# Mutating a nanobody against a Planococcaceae cytosolic protein

The target is a cytosolic protein from Planococcaceae, possibly a single domain of it.

Target sequence: MKLINWSYAKRYNIKATFDEFPHVVVLFRQIGGYYFIYSMKGLTPEHVPGRREYVQMEYLLNKELGQLDAYLRRKSR

Starting nanobody, numbered sequentially: DVQLVESGGGLVQAGGSLGLSCAASGTISSNNTMGWYRQAPGKQREMVATSLSDGDTEYADSAKGRFTISRDNAKNTVYLQMNSLKPEDTAVYYCNYIEFREGRGLKAYWGQGTQVTVSS

Predicted complex (target, then binder):
Amino acid sequence: MKLINWSYAKRYNIKATFDEFPHVVVLFRQIGGYYFIYSMKGLTPEHVPGRREYVQMEYLLNKELGQLDAYLRRKSR
Amino acid sequence: DVQLVESGGGLVQAGGSLGLSCAASGTISSNNTMGWYRQAPGKQREMVATSLSDGDTEYADSAKGRFTISRDNAKNTVYLQMNSLKPEDTAVYYCNYIEFREGRGLKAYWGQGTQVTVSS
Repeated sequence: MKLINWSYAKRYNIKATFDEFPHVVVLFRQIGGYYFIYSMKGLTPEHVPGRREYVQMEYLLNKELGQLDAYLRRKSR
Repeated sequence: DVQLVESGGGLVQAGGSLGLSCAASGTISSNNTMGWYRQAPGKQREMVATSLSDGDTEYADSAKGRFTISRDNAKNTVYLQMNSLKPEDTAVYYCNYIEFREGRGLKAYWGQGTQVTVSS
């Protein structure tokens, strides 16, 4: 999976797209110095990300934005 | 788990209006999306309108200006007001609920669908 592009949206939220889901816009919010997925637009019943893809999306965005260490430590939550 | 109860639908003449509603019950997350998709015979299911829990909305081009999605978060209910209906709006309309779980994935629920038929 590759992060295709991202941009800021409302109040420092992020929108991003990934190559495995080209028609899906993934929406991220920031909490505690890292980003997590709070929504997706453009999902279809035939092409829903599984848990692995969902976590990969979070990993890739946090890596891109320099928050990977904070993201990886959140697992204790 | 989440259960979806759809209501509305039916037969209407071209130019007419219909209202759909869908109530979500059970364990409802604060971080979810509700919306409407439709599937005409021989076609893929397509998004019509979606509403995020923060009030943001999205419409398909075919629905913009004619359809309005609204949401009552207290009742966990989404509504679709359909105006200026055309025969090409004829489809089964499906309610959708998606919850997003930090680091755990998403879970999608679909209604059984309600038929909307627009006569010429």

All structures and changes in binding described here are computed, not measured.

## Trial 1: F100I+G105A

In the binder's CDR3, Phe100 rests against target Tyr38, Ser39 and Met40, while Gly105 grazes Tyr54. How would binding shift with F100I+G105A?

Prediction: It would likely weaken sharply, with no reliable placement on the target. Branched isoleucine may fit the strand poorly, or alanine may restrict the loop. The starting design remains the parent sequence, on which the next trial builds.

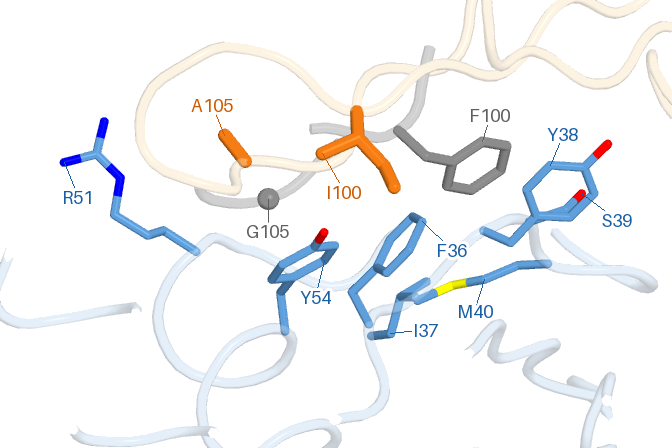
F100I+G105A near target Tyr38, Met40 and Tyr54, with old side chains gray, new ones orange and target residues blue. Only one of the repeated predictions is pictured each time, with dashes for its possible hydrogen bonds; the text counts only contacts that most of the models share.

## Trial 2: D56W+F100Y

Asp56 in CDR2 forms salt bridges with target Lys10 and Lys41, and Phe100 lies along the Tyr38 strand. Where does D56W+F100Y land relative to the parent sequence?

Prediction: Far below it, without a convincing pose. Tryptophan cannot supply the lost charge, and tyrosine's hydroxyl may be hard to accommodate.

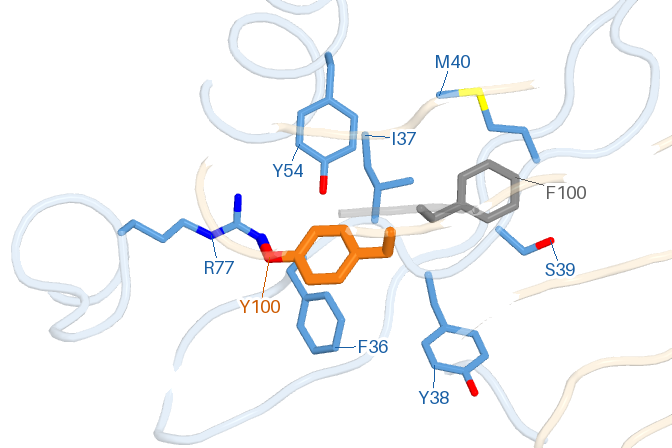
F100Y beside target Tyr38, Ser39 and Met40.

## Trial 3: S30R+G103Y+A108V

Ser30 in CDR1 and Ala108 in CDR3 make no lasting contact, while the Gly103 backbone hydrogen-bonds to target Glu58. Which direction does binding move with S30R+G103Y+A108V?

Prediction: Steeply upward, giving a new parent sequence. Tyr103 keeps that bond, adds bonds to target Arg51 and the Lys75 backbone, and leans on Tyr71, Arg74 and Lys75. Val108 brushes target Val48, and Arg30 stays free. The tyrosine's added surface plausibly helps, though it is not tested alone.

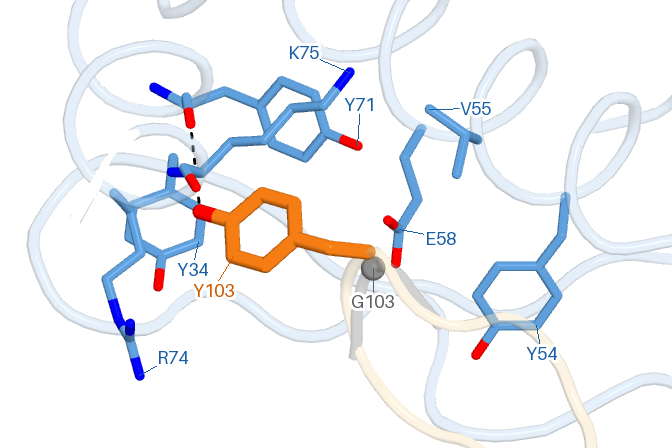
G103Y among target Glu58, Tyr71, Arg74 and Lys75.

## Trial 4: D56Y+E58R+Y103H+L106F

Binder Asp56 pairs with target Lys10 and Lys41, and binder Glu58 touches Lys41. Tyr103 reaches the target's Tyr71 patch, and Leu106 nestles against Met40, Val48, Pro49 and Tyr54. Is D56Y+E58R+Y103H+L106F positive, negative or null for affinity?

Prediction: Strongly negative, most likely, and no dependable pose emerges. Removing acids and adding arginine beside the target's lysines could be costly.

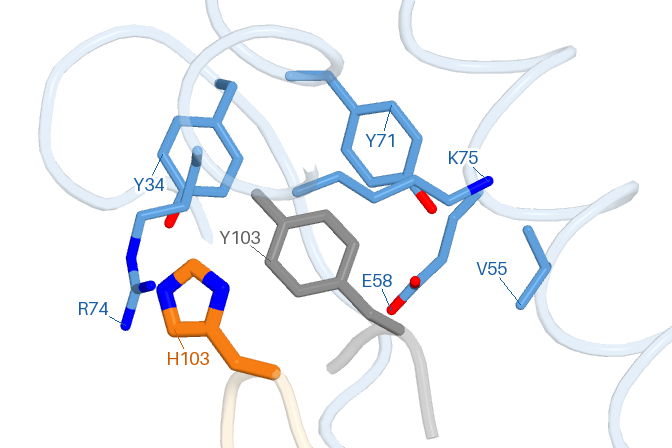
Y103H, overlaid on the parent pose, near target Tyr71, Arg74 and Lys75.

## Trial 5: E102G+L106A

Glu102 in CDR3 hydrogen-bonds to target Tyr34, touches Phe36 and pairs with Arg74. Leu106 covers the target's Met40 patch. What would E102G+L106A do to binding?

Prediction: It would probably weaken greatly. Gly102 only skims target Tyr54, and Ala106 holds just Pro49, by packing and a backbone hydrogen bond. Phe100 also loses target Ile37 and Tyr38. Alanine seems too short to fill leucine's hydrophobic site.

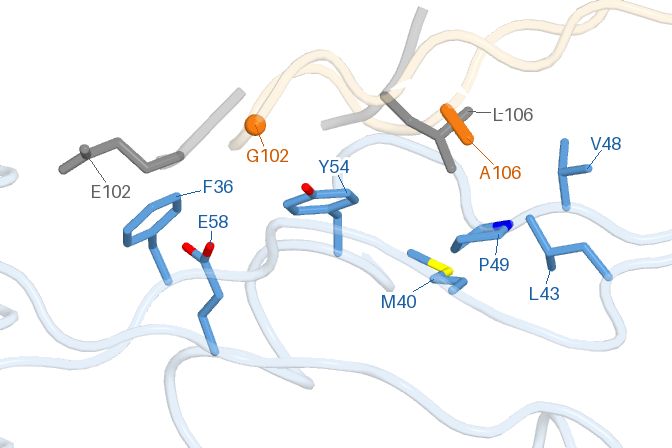
E102G+L106A with target Phe36, Met40, Val48 and Pro49.

## Trial 6: N31I+R101I+E102G+Y103E

Asn31 in CDR1 hydrogen-bonds to target Arg29 and touches Tyr38. In CDR3, the Arg101 backbone bonds to target Tyr54, Glu102 pairs with Arg74, and Tyr103 lies against Tyr71. How does N31I+R101I+E102G+Y103E compare with the parent sequence?

Prediction: It falls far below, with no trustworthy pose. Glu103 gives up the ring and may bring negative charge near target Glu58, but the cause is unresolved.

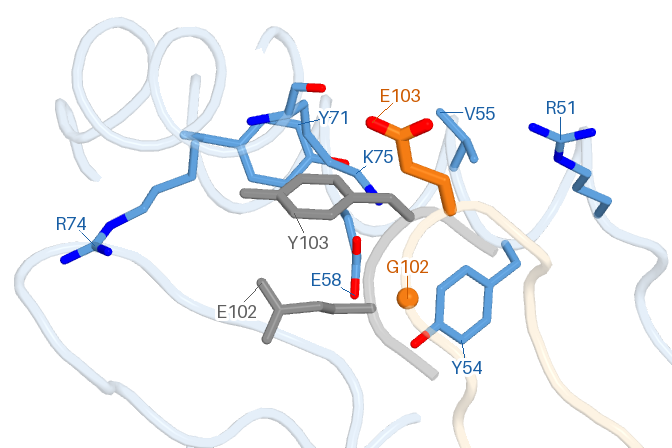
E102G+Y103E near target Glu58, Tyr71 and Arg74.

## Trial 7: N31L+E58L+Y103W+G105L

Binder Asn31 meets target Arg29 and Tyr38, and binder Glu58 meets Lys41. Tyr103 occupies the Tyr71 patch, while Gly105 grazes target Arg51 and Tyr54. Which way does N31L+E58L+Y103W+G105L move binding?

Prediction: Sharply downward, leaving the placement uncertain. Larger side chains at 103 and 105 may crowd the loop against the target.

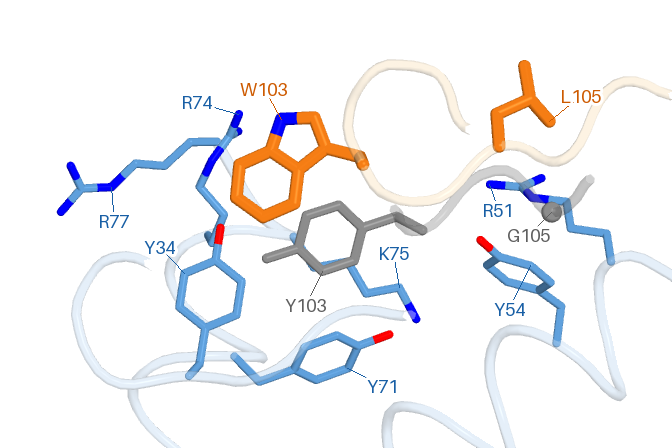
Y103W+G105L, overlaid on the parent pose, near target Arg51, Tyr54 and Tyr71.

## Trial 8: N31I+R101Y+E102G+Y103G

Binder Asn31, Arg101, Glu102 and Tyr103 make polar contacts that include target Arg29, Tyr54, Arg74 and Glu58, respectively. How does N31I+R101Y+E102G+Y103G rate for affinity?

Prediction: Heavily negative, most likely. Ile31 retains target Tyr38, but Tyr101 and Gly102 hold nothing steadily and Gly103 makes only glancing contact. Leu106 also slips from target Val48 and Pro49, suggesting that the loop has loosened.

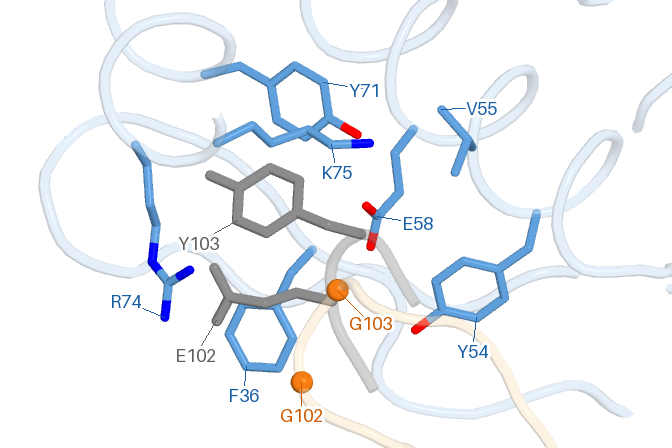
E102G+Y103G near target Phe36, Glu58 and Lys75.

## Trial 9: E58G+F100I+R101K+Y103R

Binder Glu58 touches target Lys41, and Phe100 spans Ile37 to Met40. Arg101 bonds to target Tyr54 through its backbone, and Tyr103 contacts Arg74 and Lys75. How would binding respond to E58G+F100I+R101K+Y103R?

Prediction: It would likely weaken substantially, with no credible pose. Arg103 could be repelled by its basic neighbours on the target, and isoleucine may again suit position 100 poorly.

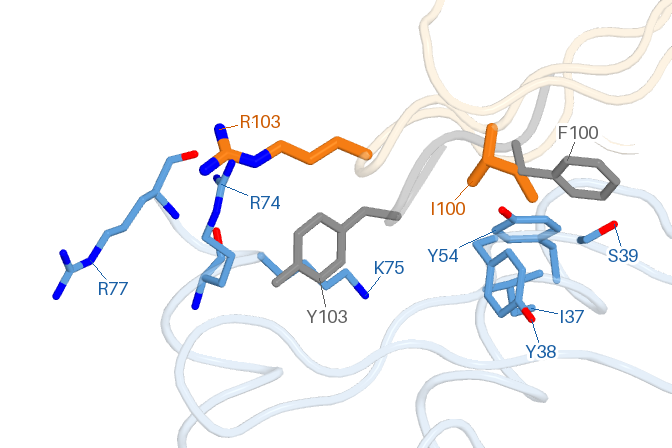
F100I+Y103R, overlaid on the parent pose, near target Tyr38, Arg74 and Lys75.

## Trial 10: N31I+N32L+L52D+E102G

In CDR1, Asn31 contacts target Arg29 and Tyr38, while Asn32 is unengaged. Leu52 in CDR2 lies against target Ser39 and Lys41, and Glu102 pairs with Arg74. Where does N31I+N32L+L52D+E102G land?

Prediction: Above the parent sequence, which it replaces. The binder repositions: Leu32 settles on target Ser39 and Leu43, Asp52 and Asp54 form salt bridges with Lys41, and Arg30 bonds to the Tyr38 backbone. Ile31 is free, while Gly102 and Tyr103 touch only lightly. New charge pairing and hydrophobic contact may outweigh the lost interactions.

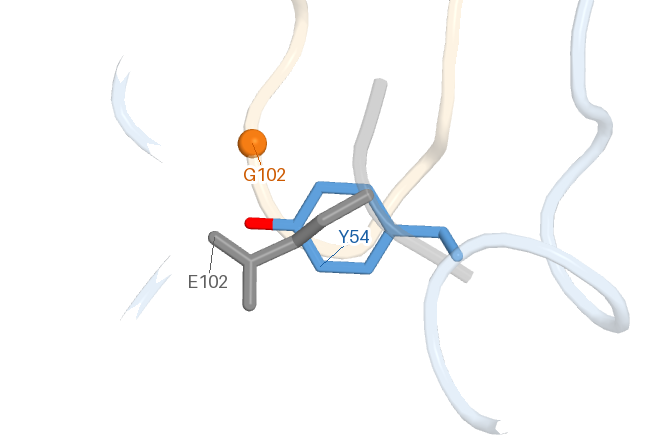
E102G near target Tyr54, with the earlier binder overlaid on the variant's pose.

## Trial 11: L32N+T33R+D52L+Y103G

Leu32 contacts target Ser39 and Leu43, Thr33 brushes Leu43, and Asp52 pairs with Lys41. Tyr103 skims target Arg51, Tyr54 and Lys75. Which direction does binding take with L32N+T33R+D52L+Y103G?

Prediction: Steeply downward, and the pose moves. Asn32 disengages, Arg33 rests on target Leu43, Leu52 touches Ser39, and Gly103 remains peripheral. Target Lys41 loses its salt bridges to Asp52 and Asp54, a plausible part of the cost.

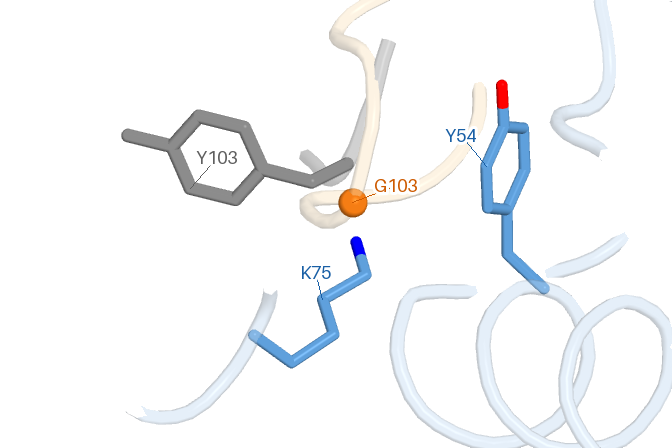
Y103G near target Tyr54 and Lys75.

## Trial 12: T33V+V108S

Thr33 only brushes target Leu43, while Val108 sits against Pro45 and Val48. Is T33V+V108S positive, negative or null for affinity?

Prediction: Positive, most likely, and it becomes the parent sequence. Ser108 keeps valine's packing and hydrogen-bonds to the target's Pro45 backbone, while Arg104 gains a backbone bond with Arg51. Val33 has no lasting contact. A small hydroxyl seems suited to this loop's available backbone, though either mutation could contribute.

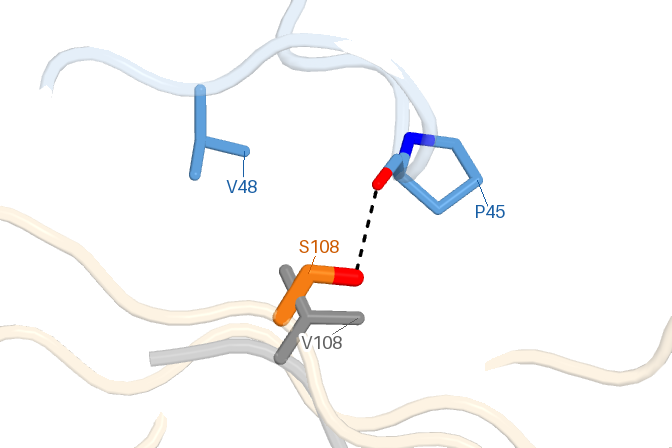
V108S beside target Pro45 and Val48.

## Trial 13: D54Y+N96M+R104W

Binder Asp54 pairs with target Lys41. In CDR3, Asn96 touches target Pro45 and Arg104 shares a backbone hydrogen bond with Arg51. How would binding shift with D54Y+N96M+R104W?

Prediction: It would probably weaken. Binder Tyr54, Met96 and Trp104 pack against the same respective partners, but the salt bridge and backbone bond disappear. Bulk apparently does not make up for these polar interactions.

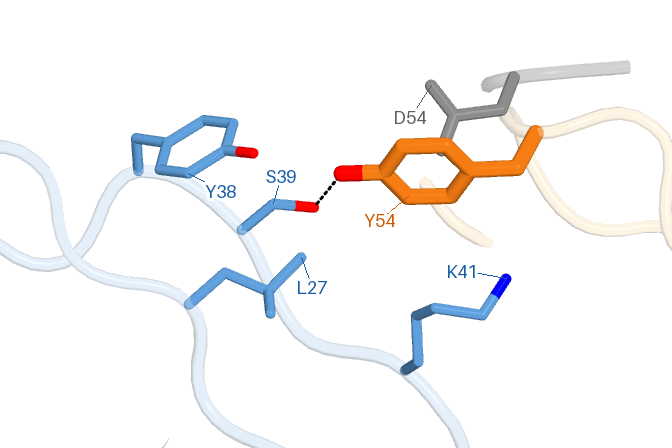
D54Y near target Tyr38, Ser39 and Lys41.

## Trial 14: R30S+L32N+Y103G

Arg30 bonds to the target's Tyr38 backbone. Leu32 lightly touches target Ser39, Met40 and Leu43, and Tyr103 skims Arg51, Tyr54 and Val55. Where does R30S+L32N+Y103G stand against the parent sequence?

Prediction: Below it. Ser30 and Asn32 are unengaged, though the Gly103 backbone bonds to target Arg51. The binder shifts, and Asp52 and Asp54 lose target Lys41, so the replaced residues may help maintain that pairing indirectly.

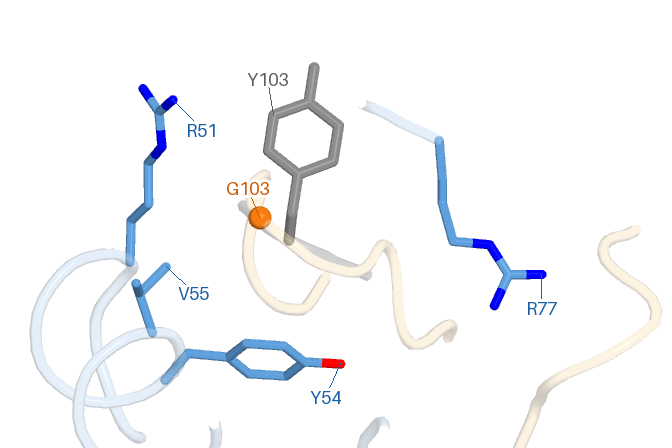
Y103G near target Arg51, Tyr54 and Val55.

## Trial 15: F100M+Y103F

Phe100 now packs against target Ile37, Tyr38 and Tyr54, while Tyr103 grazes the Arg51 helix. Which way does binding move with F100M+Y103F?

Prediction: It stays about flat, and the parent sequence is kept. Met100 reaches the same partners, and Phe103 still touches lightly. Flexible methionine can apparently stand in for the ring, and the hydroxyl at 103 seems dispensable in this pose.

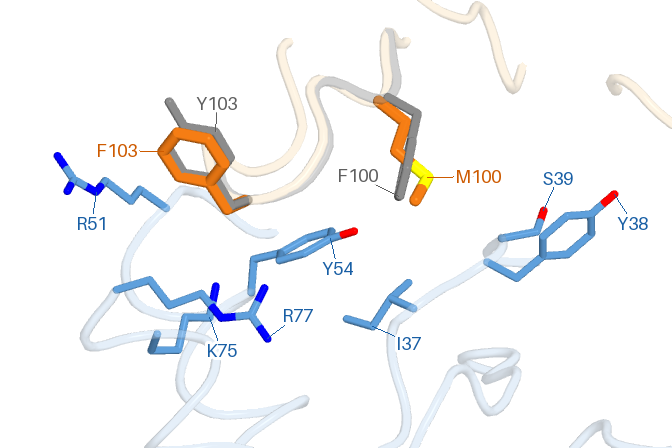
F100M+Y103F near target Ile37, Tyr38, Arg51 and Tyr54.

## Trial 16: G102R+G105I+L106F

Gly102 skims target Tyr54, and Gly105 lies along Pro49, Gly50, Arg51 and Tyr54. Leu106 packs with target Met40, Leu43 and Val48 and shares a backbone bond with Pro49. How does G102R+G105I+L106F rate for affinity?

Prediction: Strongly negative, most likely. Arg102 is free and Ile105 only grazes target Arg51. Phe106 packs broadly, yet the hydrogen bonds from binder positions 104, 106 and 108 to the target backbone vanish. Extra bulk probably pushes the loop out of alignment.

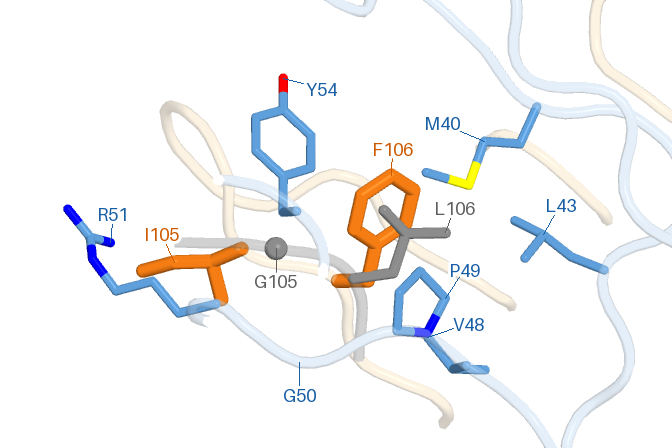
G105I+L106F near target Met40, Val48, Pro49 and Arg51.

## Trial 17: R30Y+Y103D+L106I+S108W

Arg30 and Ser108 bond to the target backbone at Tyr38 and Pro45, respectively. Tyr103 grazes the Arg51 helix, and Leu106 fills the Met40 patch. What would R30Y+Y103D+L106I+S108W do to binding?

Prediction: It would likely weaken greatly, with no reliable pose. Tryptophan may overfill serine's site, and isoleucine may fit differently from leucine, but neither is tested separately.

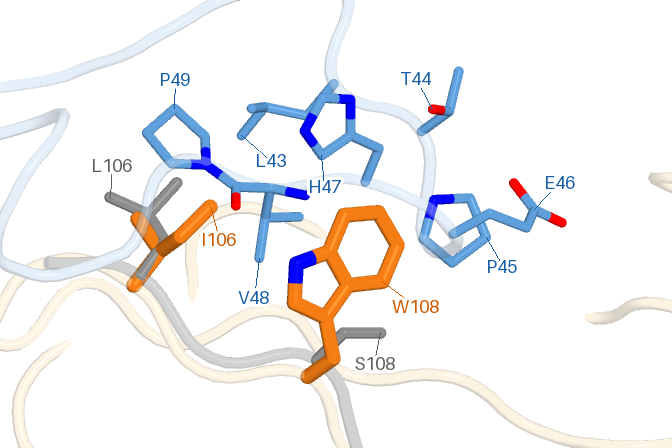
L106I+S108W, overlaid on the parent pose, near target Leu43, Pro45 and Val48.

## The resulting design

The best design comes from trial 12 and carries S30R+N31I+N32L+T33V+L52D+E102G+G103Y+A108S. Its modelled interface is confident, and it is predicted to bind far better than the start.

Final sequence: DVQLVESGGGLVQAGGSLGLSCAASGTISRILVMGWYRQAPGKQREMVATSDSDGDTEYADSAKGRFTISRDNAKNTVYLQMNSLKPEDTAVYYCNYIEFRGYRGLKSYWGQGTQVTVSS

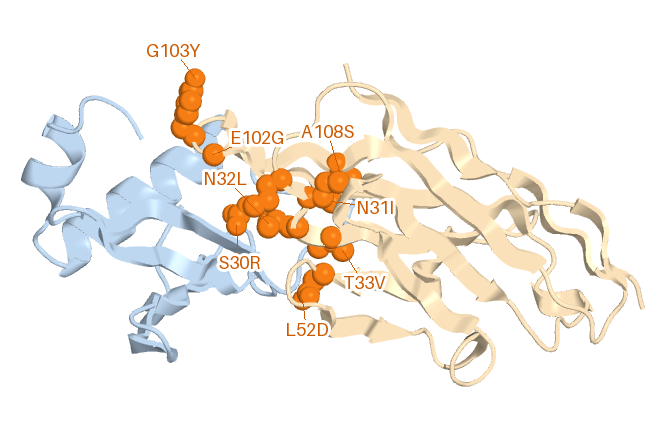
The final complex, with the target pale blue, the binder pale orange and mutated side chains as orange spheres.

## What does this target want from a binder?

The predictions favor hydrophobic CDR3 side chains of fitting shape: phenylalanine or methionine at 100 against target Ile37, Tyr38 and Tyr54, Ile98 against Leu43 and Val48, and Leu106 against Met40, Leu43 and Val48. Binder Tyr37, Asn96 and Trp110 gather around target Pro45.

They also favor aspartates at binder positions 52 and 54 facing target Lys41, and hydrogen bonds to the target backbone from Arg30, Ser108 and the main chain of Arg104 and Leu106. Leu32 and an aromatic ring at 103 appear worth keeping despite their light final contacts.

The models discourage removing acids near target Lys41, enlarging binder Gly105, replacing Leu106, or putting tryptophan at 108. Because every trial combines mutations, these preferences remain inferences.